# Shaping a nanobody against HdnoR

The starting design is a 121-residue nanobody that cannot be placed with confidence on its target, the nicotine-responsive transcriptional repressor HdnoR from Paenarthrobacter nicotinovorans. Every structure and binding verdict here comes from computation rather than experiment.

Target sequence: MRISTVDRRQQLIDAAIRVIRRDGVESASLRTIASEAKASLAAVHVCFTNKDELMQAAAAELLQQLVRSIPRVVDGSEDVRAIAHRVMDLFWAQMVSDELNILAQFEIGIWAKRNPHHGDLSRTVYSDYEKEISKLLVAAAKRQKQTIAARNVARALIVIMDGCSLQYFADPSDPRHKDLCDNLVDAYLDRVGL

Starting nanobody: QVQLVETGGGLVQPGGSLRLSCTASGFTFSETAMHWVRQAPGKGLEWLSGINAKGGNAFYADSVKGRFTISRDNAKNTLYLQMNSLQPDDTAVYFCAKNLLGVLLGDKGYWGQGTQVTVSS

The two are predicted to dock like this:
């Protein structure tokens, strides 16, 4: 069955994401991706000018899937501290559930920094995470009539999660990672008066 | 085809206990991390607990830590949630899930039909 260029483009992006998650960014050649998508190399060149364009699209989509996992609406009775822990719980659960996806996130960030054509990708994703988390914190702070530096708090949560995630990957058998993550969140929130 | 079937819900008084089960088929259960989530009436999904594929590491949301225990029996393809000290706020439909990102993105087939837990006096 013949499919539209839009549908084929998405199929190739999805295939690239699978290759990156399974084999790492460096294994994502046009040939490997075409094979994964059960598509010809010619079909790839119809959809994308070059490998860099396909890799940018795949990396952006994988990272945006993670941003979209951040809750859009939470229980209206939850305070700022409860929201912070729920966000951390969700990220932690996703990491345990799909370790290769979170590993791919870190690998993509490093890859993007080393490639001058993709330098904004990592910055954009962290800005998007910060923005979405800060919306939840602002909503909670308004309900409590609190003033909050929401962007700073959101960024601190991301820093804590990144650090705990990297150490989890180094030794997943250590039972202390989640408790440490929770304690650091509480310590930070205490320090800033939340 | 992926199938997840939750059982063990019911009506219980505050302070009571329930044990939920989730029977899995259509995928390699012993190689898959599993989770419990719940949805209270009019609320969004809440992640409660997760367990790695081998069962050696379990993680809990702060709201249930100390009260709920997740476990798994890979020989029986079954996931469990022991819930103690139940309170009215625990009233919800409880689901097991094999892929939280898929559930959050709306992909069907990654979570079961759910089992109702009602805590009231």
């Amino acid at each position: 069955m013949r499919i539209s260029t839009v549908d084929r483009r998405q199929q190739l992006i999805d295939a690239a994401i699978r290759v990156i998650r399974r084999d790492g960014v460096e294994s994502a050649s046009l040939r490997t991706i075409a094979s994964e998508a059960k598509a010809s190399l010619a079909a790839v060149h119809v959809c994308f000018t070059n490998k860099d364009e396909l890799m940018q699209a795949a990396a952006a989509e994988l990272l945006q899937q993670l941003v979209r996992s951040i809750p859009r609406v939470v229980d209206g009775s939850e305070d700022v501290r409860a929201i912070a822990h729920r966000v951390m719980d969700l990220f932690w659960a996703q990491m345990v559930s799909d370790e290769l996806n979170i590993l791919a996130q870190f690998e993509i960030g490093i890859w993007a920094k080393r490639n001058p054509h993709h330098g904004d990708l990592s910055r954009t994703v962290y800005s998007d995470y910060e923005k979405e988390i800060s919306k939840l914190l602002v909503a909670a702070a308004k309900r409590q009539k609190q003033t909050i530096a929401a962007r700073n708090v959101a960024r601190a949560l991301i820093v804590i999660m990144d650090g705990c995630s990297l150490q989890y990957f180094a030794d997943p058998s250590d039972p202390r990672h989640k408790d440490l993550c929770d304690n650091l969140v509480d310590a930070y929130l205490d320090r800033v008066g939340l | 085809q992926v199938q997840l079937v939750e059982t063990g819900g019911g009506l219980v008084q505050p302070g009571g206990s329930l044990r939920l089960s989730c029977t899995a088929s259509g995928f390699t259960f012993s190689e898959t991390a599993m989770h419990w989530v719940r949805q209270a009436p009019g609320k969004g999904l809440e992640w409660l607990s997760g367990i790695n594929a081998k069962g050696g590491n379990a993680f809990y949301a702060d709201s249930v830590k100390g009260r709920f225990t997740i476990s798994r029996d890979n020989a029986k393809n079954t996931l469990y949630l022991q819930m103690n000290s139940l309170q009215p706020d625990d009233t919800a439909v409880y689901f097991c899930a094999k892929n939280l990102l898929g559930v959050l993105l709306g992909d069907k087939g990654y979570w079961g039909q759910g089992t109702q837990v009602t805590v009231s006096s």

Residues are numbered sequentially along each chain, not by an antibody scheme.

## CDR2 and the surface around target Tyr168

Problem: Would N57Y, in CDR2, tighten or loosen the predicted grip on the target?

Solution: Tighten it greatly, the prediction says. Binder Tyr57 lies against target Trp92, Val96, Tyr168, Asp174, Pro175 and His177, and hydrogen-bonds to Trp92 and the Lys178 backbone. A ring with a polar tip plausibly anchors the loop on this mixed surface. This becomes the best design so far.

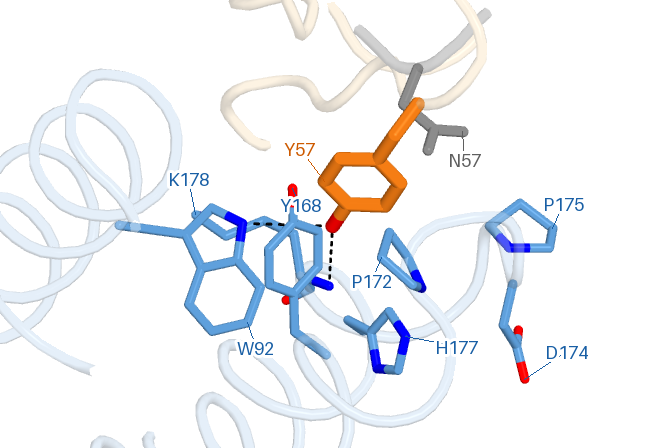
N57Y near target Trp92 and Tyr168, with the old side chain gray, the new one orange and target residues blue. Here and below, any dashes link polar atoms that lie close in one sampled model; the description keeps to bonds found in a majority of the models.

Problem: Is a variant adding G56Q and Y57L worth pursuing?

Solution: No, it is predicted to bind far worse. Binder Gly56 only grazes target Ser173, whereas Tyr57 makes broad contact, and with both replaced no reliable pose emerges. Losing the tyrosine is a likely cause, though neither mutation is tested alone.

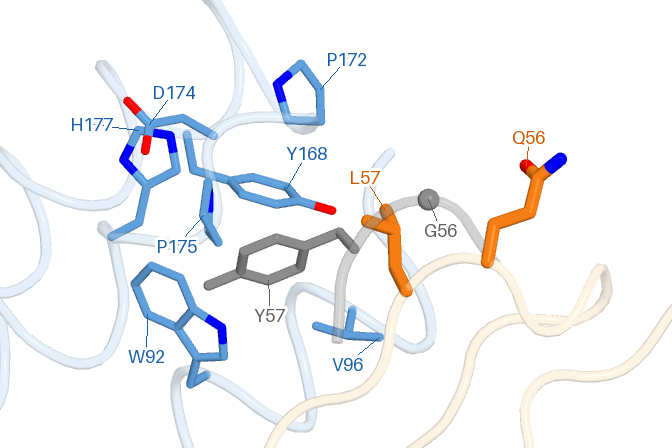
Y57L and G56Q near target Trp92, Tyr168 and Pro172.

Problem: Is N52T with Y57N bad news for binding?

Solution: Yes, modelled binding weakens, so Tyr57 stays. Binder residue 52 skims target Val96 and Tyr168 either way. Binder Asn57 replaces the tyrosine's extensive contacts with a hydrogen bond to the target Pro172 backbone, apparently a poor trade here.

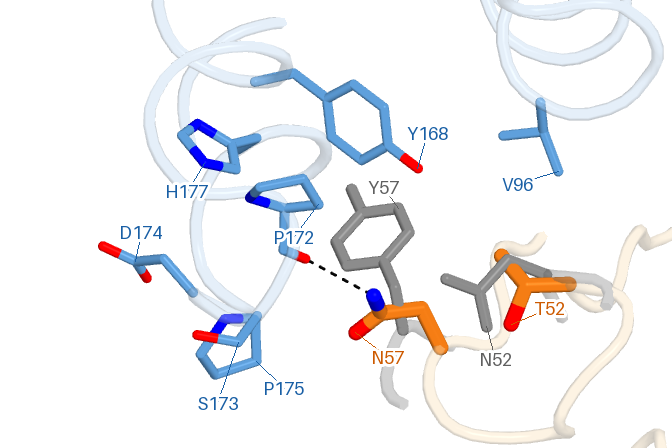
Y57N and N52T beside target Val96, Tyr168 and Pro172.

## CDR1 and CDR2 around target Val96 and Pro172

Problem: Does the nanobody bind better with A33W and F59W?

Solution: No, the prediction is far worse. Binder Ala33 rests against target Val96 and Ser97, and binder Phe59 against target Trp92, Ala93, Val96 and Lys178. With both tryptophans the placement becomes uncertain, perhaps because one or both are too bulky.

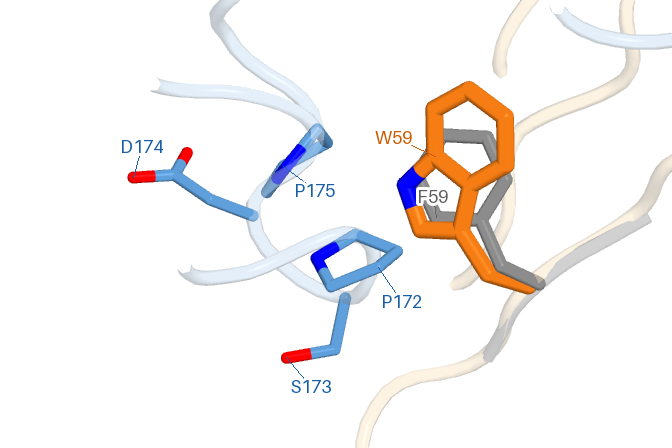
F59W near target Pro172 and Pro175, with the old binder laid onto the new pose.

Problem: Would A33Q alone tighten or loosen the grip?

Solution: Loosen it sharply, by computation. Replacing alanine, which fits against target Val96 and Ser97, is enough to leave no dependable pose. This suggests that binder position 33 has little room.

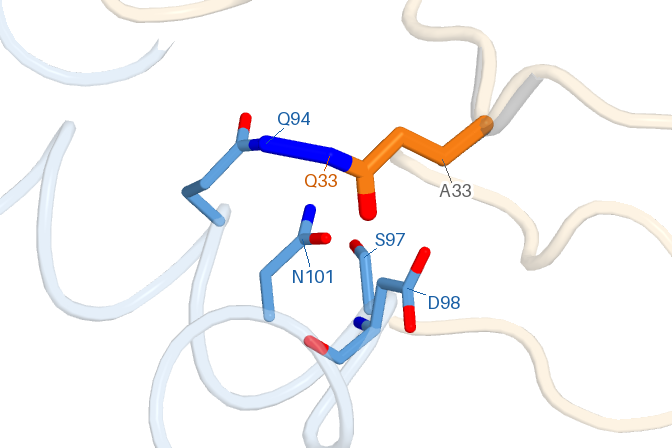
A33Q near target Gln94 and Ser97, with the old binder overlaid on the new pose.

Problem: Is the design with H35D and F59M worth pursuing?

Solution: No, it is expected to bind worse. Binder Asp35 keeps histidine's hydrogen bond to target Ser97 but loses its contact with Ala93. Binder Met59 reaches target Trp92 and Ala93 but no longer Val96 or Lys178, and binder Tyr57 loses packing against target Trp92 and Tyr168. The original rings may fill this space better.

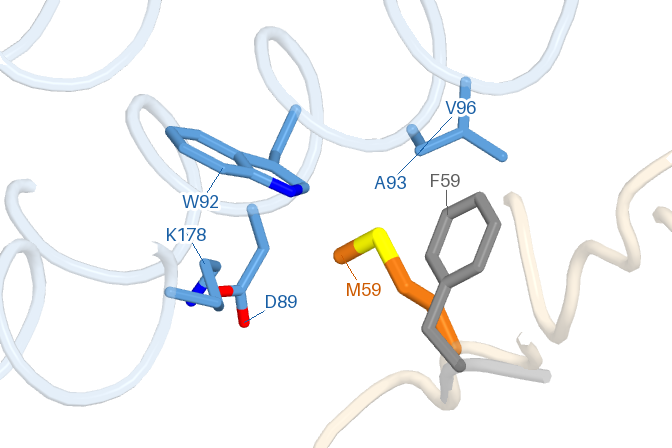
F59M among target Trp92, Ala93 and Val96, with the old binder laid onto the new pose.

Problem: Are G55L and Y57N together bad news?

Solution: No, predicted binding improves slightly, making this the best design so far. Binder Leu55 leans on target Pro172, where glycine has no lasting contact, and binder Asn57 hydrogen-bonds to that proline's backbone. Binder Phe59 gains target Tyr168 while leaving Ala93 and Lys178. The new nonpolar contacts may offset the missing tyrosine.

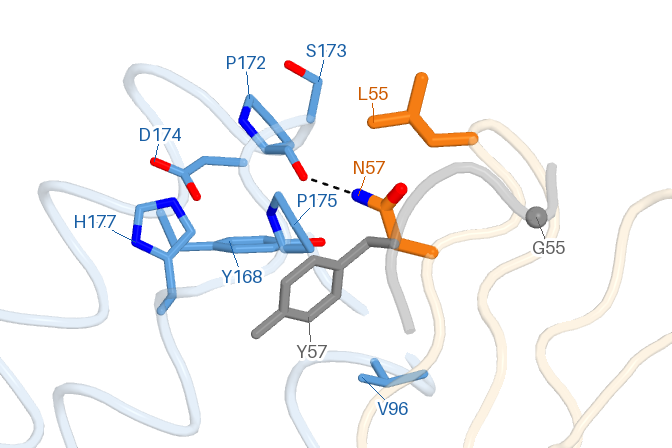
Y57N and G55L around target Tyr168 and Pro172.

Problem: Does this nanobody bind better with H35T and N57Y?

Solution: No, computed binding is worse. Binder His35 touches target Ala93, Val96 and Ser97, while threonine merely brushes Ser97. Binder Tyr57 now sits on target Pro172 and Ser173, bonding to the latter's backbone, without regaining Trp92. The same mutation need not make the same contacts among different neighbours.

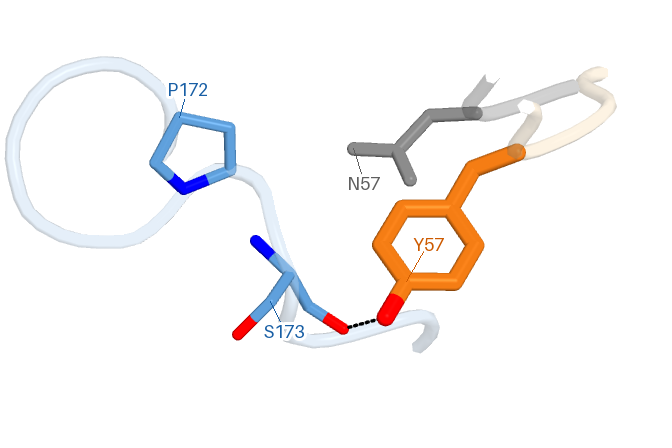
N57Y beside target Pro172 and Ser173.

## CDR3 and the neighbouring loops on the target helices

Problem: Would N52S with L101M tighten or loosen the grip?

Solution: Loosen it slightly, in the model. Binder Ser52 gives up asparagine's hydrogen bond to target Glu99 and hardly reaches Val96. Binder Met101 adds target Leu66 to leucine's contacts with Gln65 and Gln94, but binder Leu105 leaves target Arg68 and Ser69. The losses may just outweigh the gains.

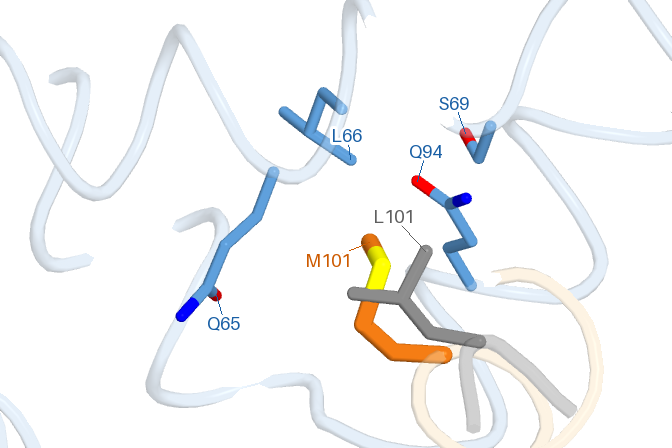
L101M among target Gln65, Leu66 and Gln94.

Problem: Is the variant with N52T and L100F worth pursuing?

Solution: Yes, it is predicted to bind far better, and both mutations carry forward. Binder Thr52 trades the bond to target Glu99 for packing against Val96. Binder Phe100 keeps leucine's contact with target Ala93 and extends to Leu90. Both appear to cover more of the helix's nonpolar face, though this design cannot apportion the credit.

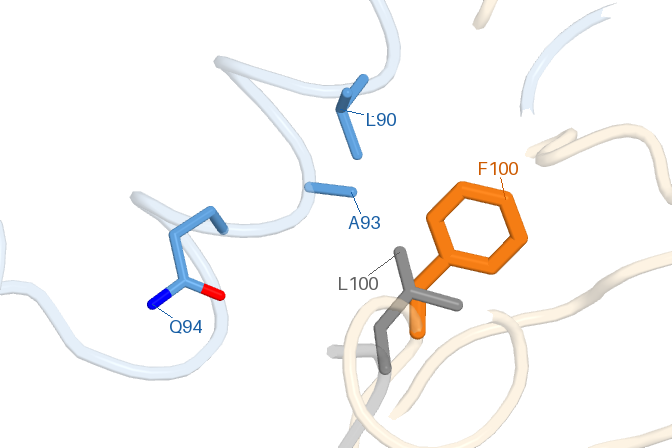
L100F beside target Leu90, Ala93 and Gln94.

Problem: Is T52Q with L105N bad news for binding?

Solution: Yes, predicted binding falls. Binder Gln52 exchanges packing on target Val96 for hydrogen bonds to Tyr168 and the Pro172 backbone. Binder Asn105 loses leucine's contact with target Ser69. The added polar bonds seemingly fail to repay the lost packing.

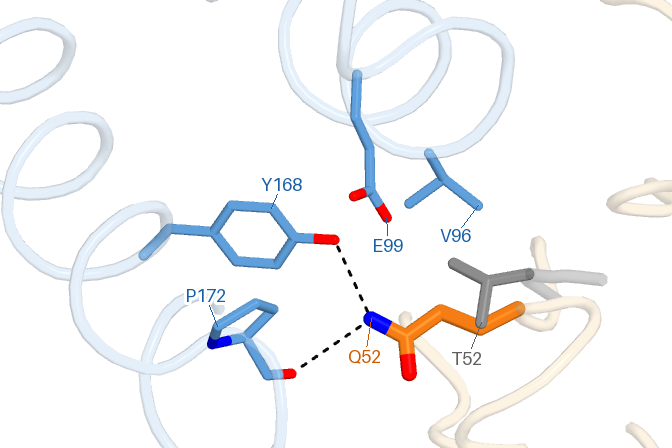
T52Q near target Val96, Tyr168 and Pro172.

Problem: Does the nanobody bind better with K108P?

Solution: No, it is modelled to bind worse. Neither residue at this CDR3 position touches the target consistently, so contacts do not explain the decline. Proline may restrict the loop's shape.

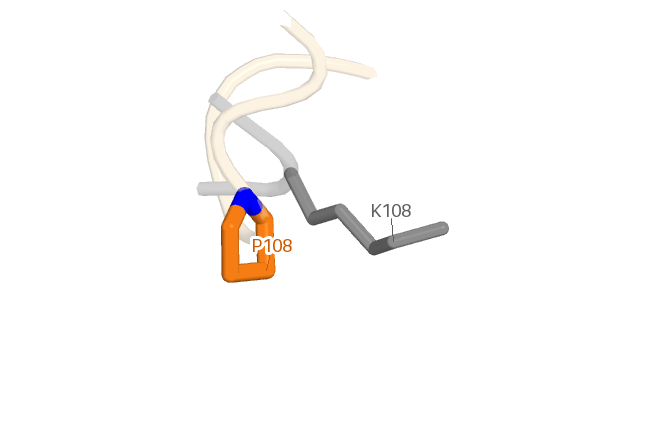
K108P, with no target residue close enough to draw.

Problem: Would F59Y tighten or loosen the grip?

Solution: Loosen it, according to the prediction. Both rings meet target Trp92, Val96, Tyr168 and Lys178, so the contacts offer no clear reason. The added hydroxyl may be costly to bury without a bonding partner.

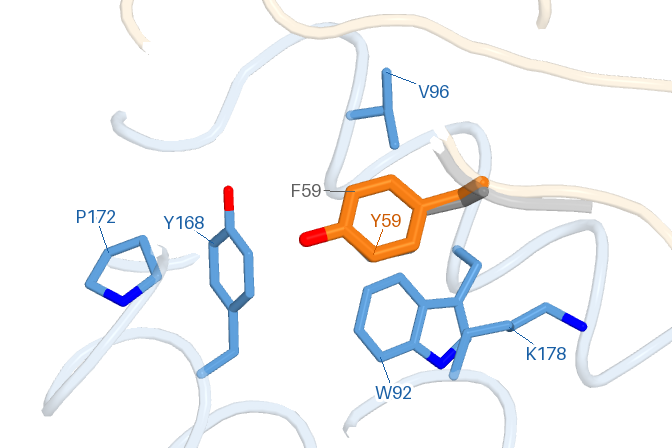
F59Y among target Trp92, Val96, Tyr168 and Lys178.

Problem: Is the design with A33G and G102K worth pursuing?

Solution: Yes, expected binding improves, and it becomes the best design so far. Binder Gly33 touches target Val96 more lightly than alanine does, and binder residue 102 has no stable contact before or after. Direct contacts leave the gain unexplained, but binder Leu101 now reaches target Leu90, suggesting that the loops settle differently.

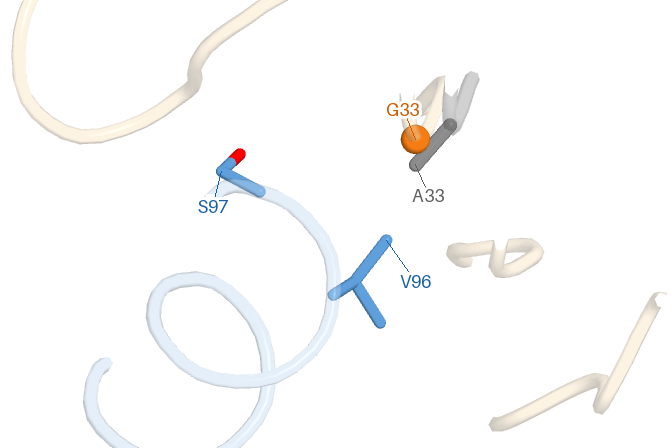
A33G beside target Val96 and Ser97.

Problem: Are F100L and K102G bad news for binding?

Solution: Yes, predicted binding is far worse. Binder Leu100 retains target Ala93 and gains a backbone hydrogen bond to Ser97, but loses Leu90. Binder residue 102 still makes no lasting contact, while binder Asn57 and Phe59 lose interactions with target Tyr168. The ring at 100 probably matters, although K102G may share the blame.

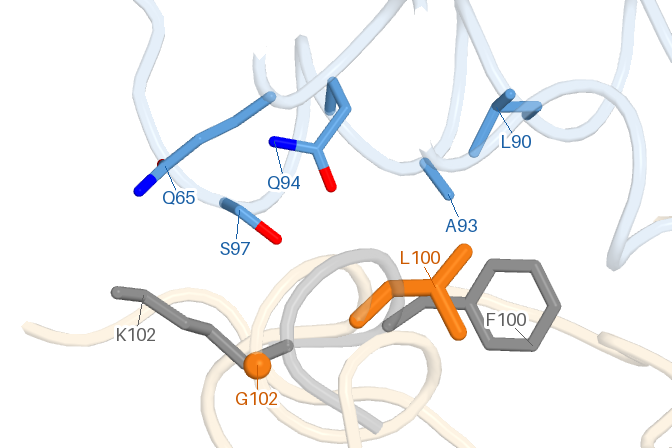
F100L and K102G, with target Leu90, Ala93 and Ser97.

## The whole interface

The best design overall carries A33G, N52T, G55L, L100F and G102K. It has a confidently modelled interface and is predicted to bind far better than the start.

Final nanobody: QVQLVETGGGLVQPGGSLRLSCTASGFTFSETGMHWVRQAPGKGLEWLSGITAKLGNAFYADSVKGRFTISRDNAKNTLYLQMNSLQPDDTAVYFCAKNFLKVLLGDKGYWGQGTQVTVSS

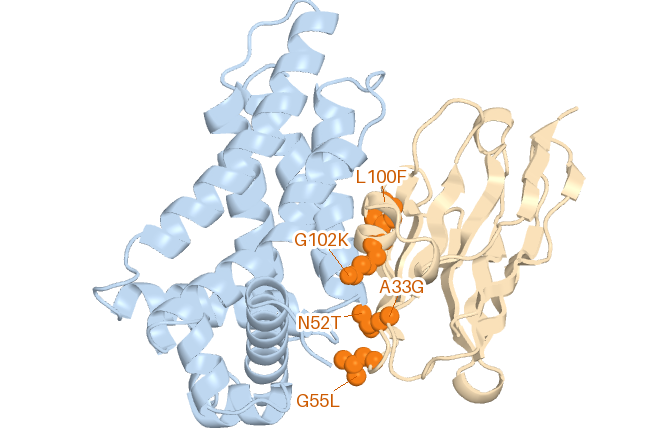
The final complex, with the target pale blue, the binder pale orange and side chains that differ from the start as orange spheres.

The predictions favor nonpolar cover along the target helix bearing Leu90, Trp92, Ala93 and Val96. The binder supplies it with phenylalanines at 59 and 100, leucine at 101 and a compact threonine at 52, while its His35 both packs there and hydrogen-bonds to target Ser97. Around target Tyr168 and Pro172, they favor binder Leu55 paired with a hydrogen-bonding Asn57; Tyr57 helps greatly in the starting design, but its contacts depend on context.

At the edges, binder Leu104 and Leu105 rest on target Arg72 and Ser69. The framework also takes part, with binder Trp47 against target Asp89, Ala93 and Lys178, and binder Lys65 in a salt bridge with target Asp179, though no mutation tests these framework positions.

Finally, the predictions favor keeping binder position 33 small and avoiding tyrosine at 59 or proline at 108. Less certainly, since the evidence comes from paired mutations, they discourage replacing the binder's His35, Phe100 or Leu105.